# An antibody Fv against a conserved domain protein from [Ruminococcus] torques

Let us begin with a glutamate. It sits on a strand of our target, a conserved domain protein from [Ruminococcus] torques, placing a negative charge amid a phenylalanine, a leucine and an isoleucine. Every structure and outcome we discuss is computed by a predictive model, and real binding may differ.

Here is the target: MYTDTKTVGRKFELKAIMDNTSAYVDIEVNGELVRVKGKLAEGETFVLDTAKLTAKVVDSDTGETIRNGLSQLDELVFPELNPGGNEVLVSVSSAVFTELTIRGRSR

And here is the starting Fv: VH: QVQLQQSGGGLVQPGGSMKIFCAASGFDFSKRAMDWVRQSPEKGLEWVAEIKNIYQDYETYYAESVKGRFTITRDDSKSRMSLQMNSLRAEDTGIYYCSGKIKGISYWGQGTTVTVSS VL: DIQLTQTPLSLPVSLGDQASISCRSSQSDVIVIFPTDLHWYLQKPGQSPKLLIYKVSKLLSGVPDRFSGSGSGTDFTLKISSVEAEDLGVYFCSQDLENPTFGGGTKLEIK

Predicted structure:
Amino acid sequence: MYTDTKTVGRKFELKAIMDNTSAYVDIEVNGELVRVKGKLAEGETFVLDTAKLTAKVVDSDTGETIRNGLSQLDELVFPELNPGGNEVLVSVSSAVFTELTIRGRSR
Amino acid sequence: QVQLQQSGGGLVQPGGSMKIFCAASGFDFSKRAMDWVRQSPEKGLEWVAEIKNIYQDYETYYAESVKGRFTITRDDSKSRMSLQMNSLRAEDTGIYYCSGKIKGISYWGQGTTVTVSS
Amino acid sequence: DIQLTQTPLSLPVSLGDQASISCRSSQSDVIVIFPTDLHWYLQKPGQSPKLLIYKVSKLLSGVPDRFSGSGSGTDFTLKISSVEAEDLGVYFCSQDLENPTFGGGTKLEIK
């Protein structure tokens, strides 16, 4: 298996409008569930970095960290992607999903 | 009004060096990642390098074709980005554009021609 | 790196024709979820590329609504419903999901 950062580490970048504490977005990666809960505003991006094992809410435009995002995860789950095909499903409750981007490289 | 004004460029022999510049105005330069993209008839548009902003620790990234030869830097106090190009080769010939993304929209400078020829 | 292949390389038209330009991306080890960071630029002679469409289908402010973008996965299309003289030039697709790459260009020109 190729073991450099482009084959193992990933950033999951979620944009959604979650305007109450009961809101959540579920991201299911090959059957493994990541639930992002609570509040997320327009202009904010929730970033789950599986290489650095971090979760942050950042300004979508500048990348400035607004807050630590770990408390917005139901469980500390950092999904791994397989080489080749992966199944990714998104579902929401009391939230407006905008986009999910999975990146193998910071930019 | 966003403006990216480029300067530098010209003719240089293979193996030579050159530095080109991009001066920004009309936005908060310090909060933006900045890129160089070059264009040639042979290869079309080709990304060259990126320098991140202060929130991403000014990290730099290079295309494999220029890694080790080119250095991207910035001076936020002058709202200026630079590209130092060393060990230049004929295939580095092209028009070099600086670029920045502001609220999801890419803005480009006017272009600077670099010609590497004997 | 993700390679982008544009077709056709040259698209001769008469004014008023519909035009359609295709961009196909290579597979990479990066997983892409909607919306995709795929963009379209127009470059006129002596000018830098100008953004027209970002994230597949979003028109930049001031771009006429005769332009549209669509696609998903690896196949993307730019369409012009009725070509005007100001639309002539070279069109490029680009992606920035990883290191940015660009298509080879499609020249829209008069027959």

Numbering runs sequentially along each chain. I label antibody residues heavy or light; all others belong to the target.

Our glutamate is E99. At the start, light K55 forms a salt bridge with it, while light D37 brings a like charge close. In CDR-L1, light I31 rests against L81 and I102, and light I33 against V88 and L100. The heavy chain meets the target loop from D61 to E64. Each variant is built on, and compared with, the best design so far, which I call the reference.

## CDR-L1 and the hydrophobic strands

We start with light D29→E, I31→L and I33→M, which are expected to leave affinity about the same. Light E29, like the aspartate, only grazes the target. The pose shifts, and light L31 and light M33 form backbone hydrogen bonds with I102 and L100 respectively, but lose the packing against L81 and L100. Gains and losses may cancel, and the reference stays.

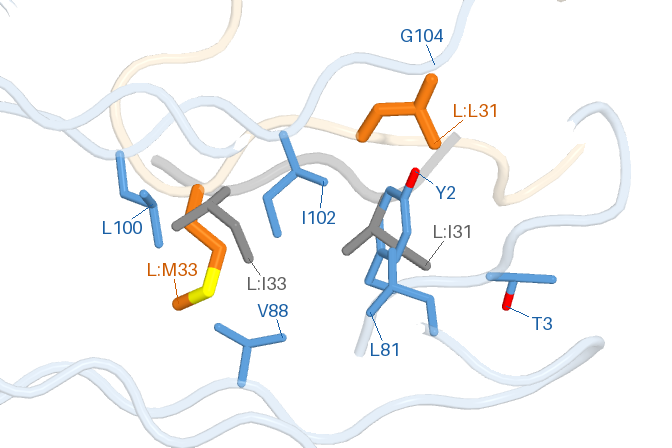
Light I31→L and I33→M near Y2, L81, V88, L100 and I102, with old side chains gray, new ones orange and target residues blue. Throughout, dashed lines are the polar contacts of just the one model drawn; the description keeps to bonds found in a majority of the models.

Heavy E50→S with light I33→L is expected to make little difference to affinity. Light L33 trades V88 for F97 and pairs its backbone with that of L100. In the shifted pose, however, two salt bridges disappear, heavy E50 to R107 and light K55 to E99, perhaps offsetting the new contacts. We keep the starting design.

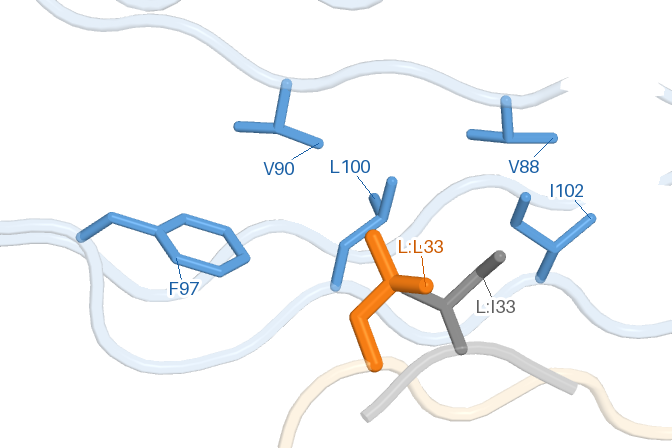
Light I33→L among V88, V90, F97, L100 and I102.

Heavy Y55→V, light V30→I and light F34→N together are expected to enhance affinity greatly. Light I30 now leans on R103, which the shorter valine hardly reaches. Light N34 replaces a loosely placed ring with a small amide, lying against F97 and hydrogen bonding to the T98 backbone. Heavy V55 still touches E64, but loses the tyrosine's hydrogen bond and its contact with T62.

The pose also moves. Light I33 reaches V90, and light T36 hydrogen bonds to E99 as light P35 and light K55 let go of it. A better seated CDR-L1 is a plausible explanation, though we cannot credit any one replacement. All three go forward in the new reference.

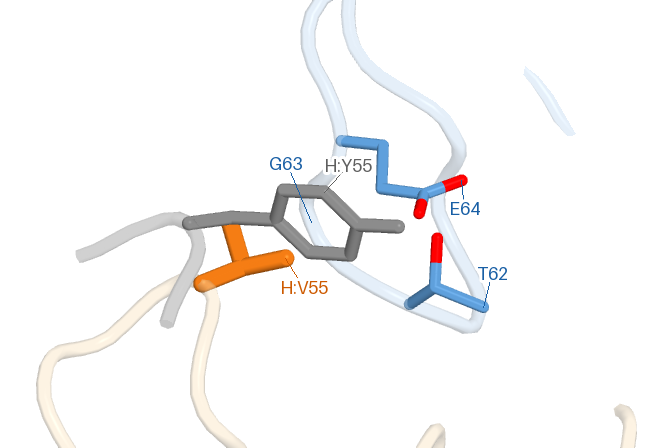
Heavy Y55→V beside T62, G63 and E64.

## Around E99 and the neighbouring loops

With heavy G104→F, light V32→Y and light N34→K, the variant is expected to reduce affinity sharply. In the reference, heavy G104 skims D61, light V32 touches E99 and bonds through its backbone to Y2, and light N34 holds the T98 backbone. The variant has no reliable predicted placement, so I can only suggest that three larger side chains crowd the site.

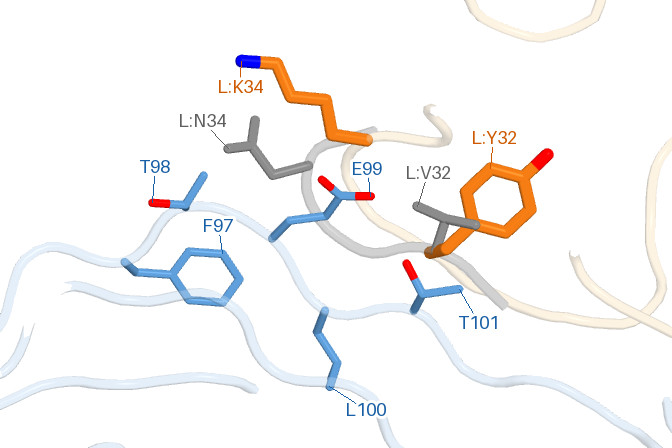
Light N34→K and V32→Y along the target strand from F97 to T101.

Next come heavy K52→R and light D37→P, a pair expected to reduce affinity greatly. Both original residues sit near like charges, heavy K52 by R107 and light D37 by E99. Arginine keeps the first mismatch, while proline removes the second but may strain the loop's backbone. No dependable complex emerges to check this against.

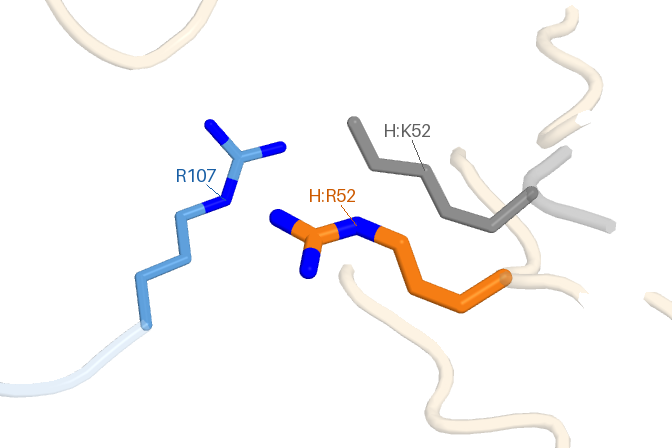
Heavy K52→R beside target R107.

Light I31→F with light N99→S is expected to reduce affinity. The ring keeps the backbone bond to I102 and reaches M1, but leaves L81; light S99 gives up only a faint contact with R107. Although heavy K31 gains a salt bridge to E64, light I30 loses R103 and light I33 loses V90. The ring may be nudging its neighbours out of place.

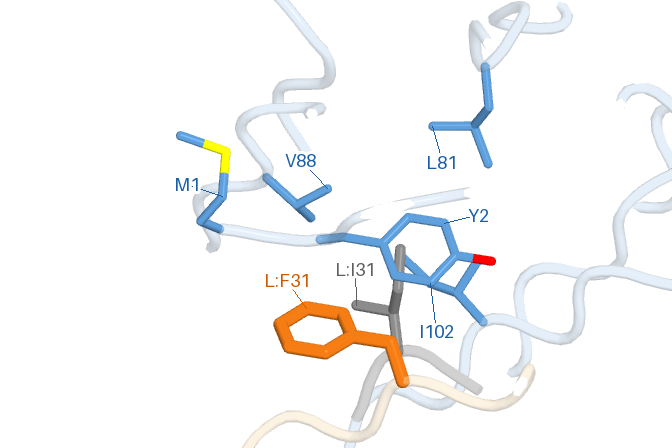
Light I31→F with M1, Y2, L81, V88 and I102.

Take heavy Y58→H, light V32→I and light N34→V: we expect them to reduce affinity strongly. Heavy Y58 has no stable target contact to lose. Isoleucine adds bulk beside E99, and valine lacks the amide with which light N34 can bond to T98. Either could matter, but the variant's position on the target is too uncertain to tell.

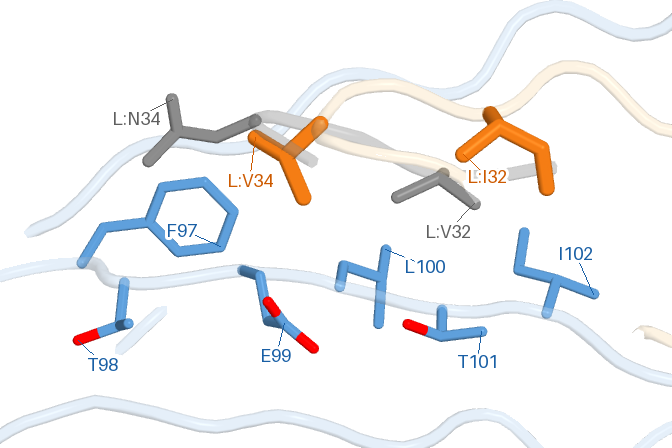
Light N34→V and V32→I beside target residues F97 to I102.

Pairing heavy N53→L with light T36→H is expected to reduce affinity by a wide margin. In the reference, heavy N53 hydrogen bonds to the T62 backbone, and light T36 engages E99 through both backbone and side chain. Leucine has no polar group, and histidine is a bulky substitute for threonine. Both attachments may suffer, though no trustworthy structure results.

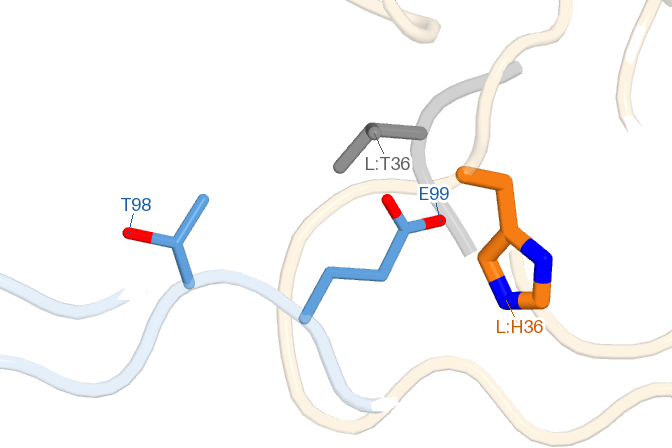
Light T36→H near T98 and E99, laid onto the reference pose.

## The strand from L100 to R103

The replacements light V32→A and L97→I are expected to reduce affinity. Light I97 preserves the backbone hydrogen bond to R103. Light A32, however, loses the valine's contacts with E99 and Y2 and merely brushes L100 and T101. Light I33 also slips off V90, and light T36 stops packing against E99, suggesting a generally looser loop.

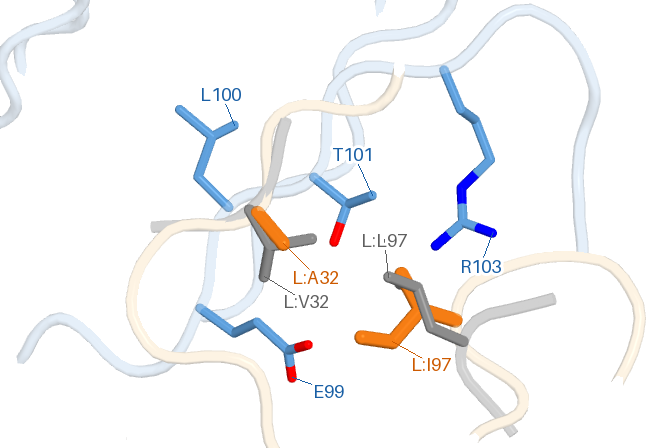
Light V32→A and L97→I with E99, L100, T101 and R103.

Light I30→G joins light T36→H in a variant expected to reduce affinity severely. Glycine removes the side chain that lies along R103 and makes the backbone more flexible, while histidine again replaces the threonine at E99. The complex cannot be modelled with confidence. Both variants carrying light H36 fare badly, which casts suspicion on it without isolating it.

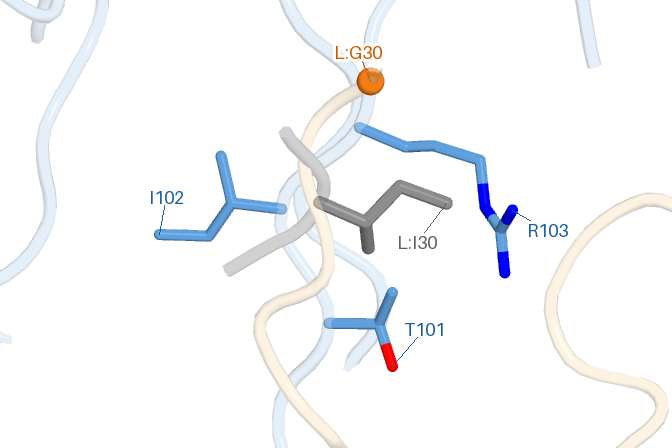
Light I30→G near T101, I102 and R103, laid onto the reference pose.

For heavy N53→L, light I33→W and light N99→Q, the expectation is greatly reduced affinity. Light I33 nestles among V88, V90, F97 and L100, where tryptophan may simply be too large. Leucine again removes the amide facing T62, while light N99 has only a marginal contact with R107 at stake. With no settled pose for the variant, these remain inferences.

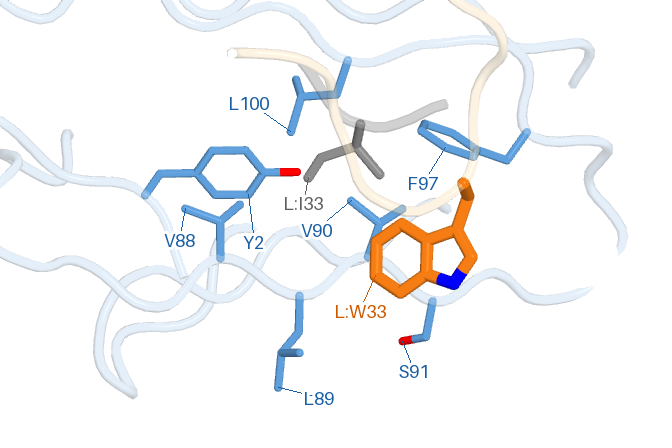
Light I33→W among V88, V90, F97 and L100, laid onto the reference pose.

Now light I30→F and I31→V, which are expected to reduce affinity steeply. The two isoleucines cover R103, Y2, L81 and I102, and light I31 pairs with the I102 backbone. Both replacements remain hydrophobic, yet no convincing arrangement is predicted. Size and shape therefore seem to matter here as well.

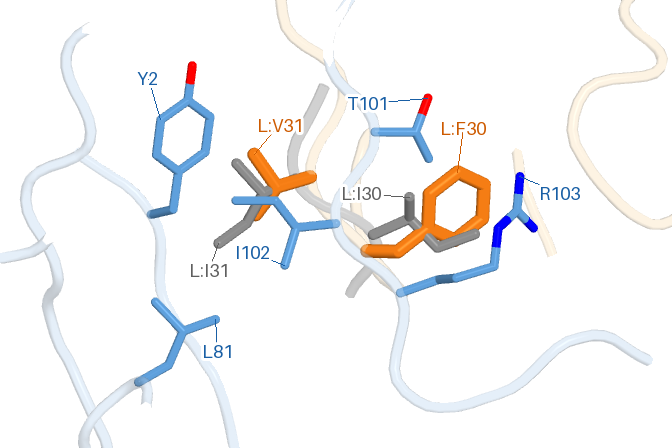
Light I31→V and I30→F with Y2, L81, T101, I102 and R103.

## The acidic residues D61, E64 and E99

Heavy R32→H with light D37→G is expected to enhance affinity. Histidine gives up the arginine's salt bridge and scarcely meets D61. Glycine makes little contact either, but it removes a carboxylate from beside E99. Relief of that repulsion may outweigh the lost bridge, and glycine achieves it without the backbone restriction of the earlier proline. Both replacements enter the reference.

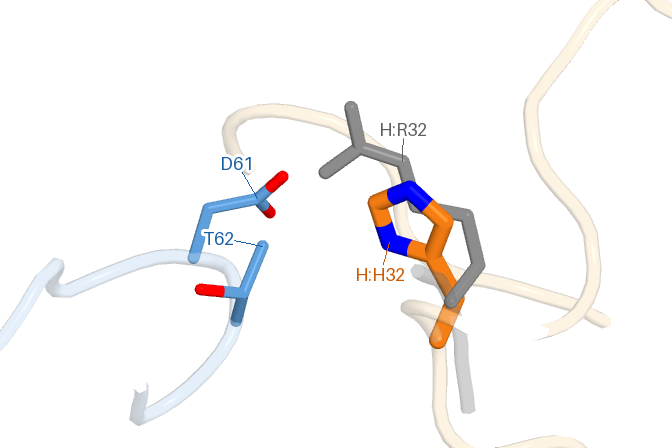
Heavy R32→H beside D61 and T62.

From there, we expect heavy V55→Y and light G37→Y to enhance affinity. The restored heavy Y55 spans T62 and E64 and hydrogen bonds to E64, where valine offers only packing. Heavy K103 also settles against D61. Light Y37, like the glycine, is uncharged and only skirts E99. The contacts point toward the heavy chain, although the two effects are not separated. This variant becomes the reference.

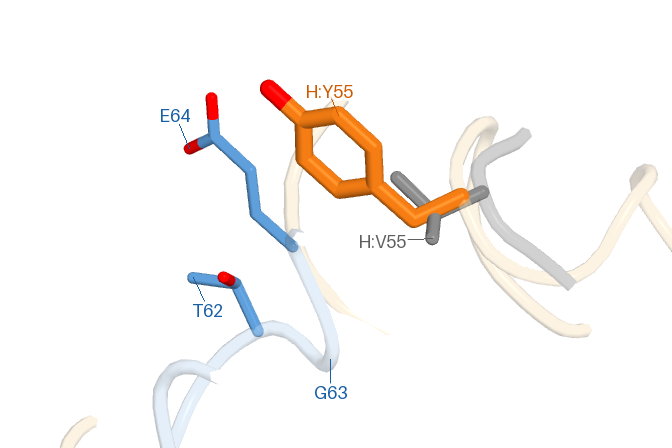
Heavy V55→Y beside T62, G63 and E64.

Combining heavy K31→R and light P35→N is expected to reduce affinity greatly. Arginine keeps the lysine's contact with T62 and adds a salt bridge to E64. Light N35 hydrogen bonds to E99, which the proline hardly touches, and light Y37 does so too. But light I31 loses V88, light I33 loses V90, and light T36 loses its backbone bond to E99. Proline may maintain a loop shape that is worth more than the added polar contacts.

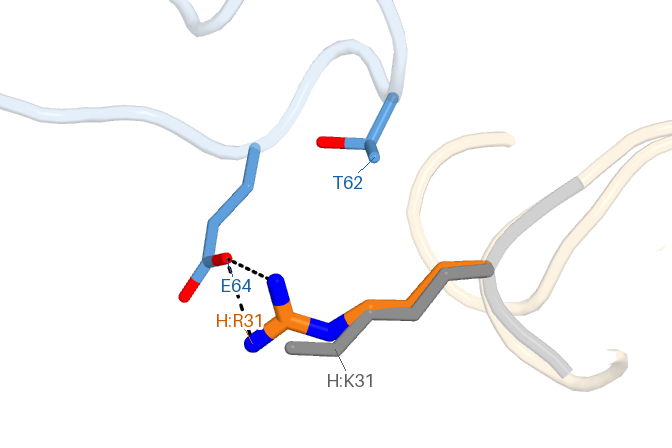
Heavy K31→R with T62 and E64.

## The strand at F97 and T98

Light N34→D together with light K58→H is expected to reduce affinity sharply. Aspartate still lies against F97, but the hydrogen bond to the T98 backbone is gone, and light I33 parts from V90. Light H58 loses only a glancing contact with E42. A likely reading is that aspartate, though shaped like asparagine, cannot donate a side-chain hydrogen bond and brings negative charge toward E99.

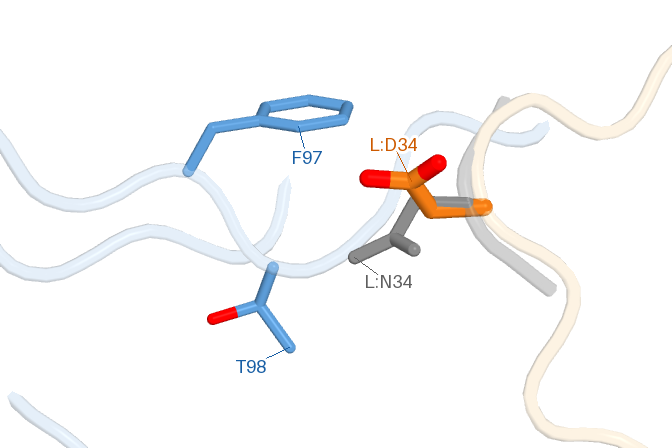
Light N34→D beside F97 and T98.

A variant carrying light N34→V, P35→N and T36→N is expected to reduce affinity strongly. Light V34 loses F97 and T98, and light N35 finds no lasting partner. Light N36 hydrogen bonds to E99 but lacks the threonine's backbone bond and packing. As the pose shifts, light Y37 gains E99 and T101, while light I31, light V32 and light I33 lose V88, E99 and V90 respectively. The disturbance appears to spread along the loop.

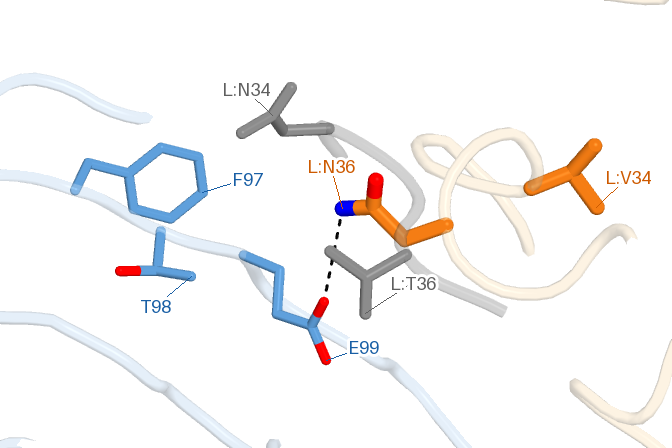
Light T36→N and N34→V with F97, T98 and E99.

## The whole interface

The best design overall is the reference formed by heavy V55→Y and light G37→Y. It differs from the start by heavy R32→H and light V30→I, F34→N and D37→Y, which together are expected to enhance affinity greatly. Its interface is predicted with confidence.

Here is its sequence: VH: QVQLQQSGGGLVQPGGSMKIFCAASGFDFSKHAMDWVRQSPEKGLEWVAEIKNIYQDYETYYAESVKGRFTITRDDSKSRMSLQMNSLRAEDTGIYYCSGKIKGISYWGQGTTVTVSS VL: DIQLTQTPLSLPVSLGDQASISCRSSQSDIIVINPTYLHWYLQKPGQSPKLLIYKVSKLLSGVPDRFSGSGSGTDFTLKISSVEAEDLGVYFCSQDLENPTFGGGTKLEIK

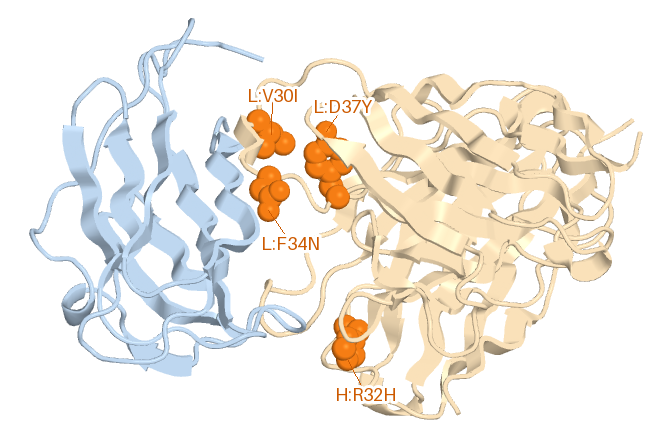
The whole final complex, with the target pale blue, the binder pale orange and side chains that differ from the start as orange spheres.

So what does this target want? Replacements come in groups throughout, so preferences at single positions are inferences. Above all, the predictions favor a CDR-L1 lying along the strand from F97 to R103, with the backbones of light I31 and light I33 bonded to I102 and L100. Medium aliphatic side chains suit this stretch: isoleucine at light 30, 31 and 33, and valine at light 32. Contact between light I33 and V90 is a useful sign of fit, since its loss repeatedly accompanies lower predicted affinity.

Further along, the predictions favor asparagine at light 34 for the T98 backbone, proline at light 35, threonine at light 36 for E99, and an uncharged residue such as glycine or tyrosine at light 37. On the target's acidic loop, they favor heavy N53 for T62 and heavy Y55 for E64. The backbones of heavy K103 and light L97 add bonds to D61 and R103.

They argue against aromatic rings or shortened side chains at light 30 to 33, negative charge near E99, proline at light 37, and extra polar contacts that come at the cost of the loop's backbone bonds and hydrophobic packing.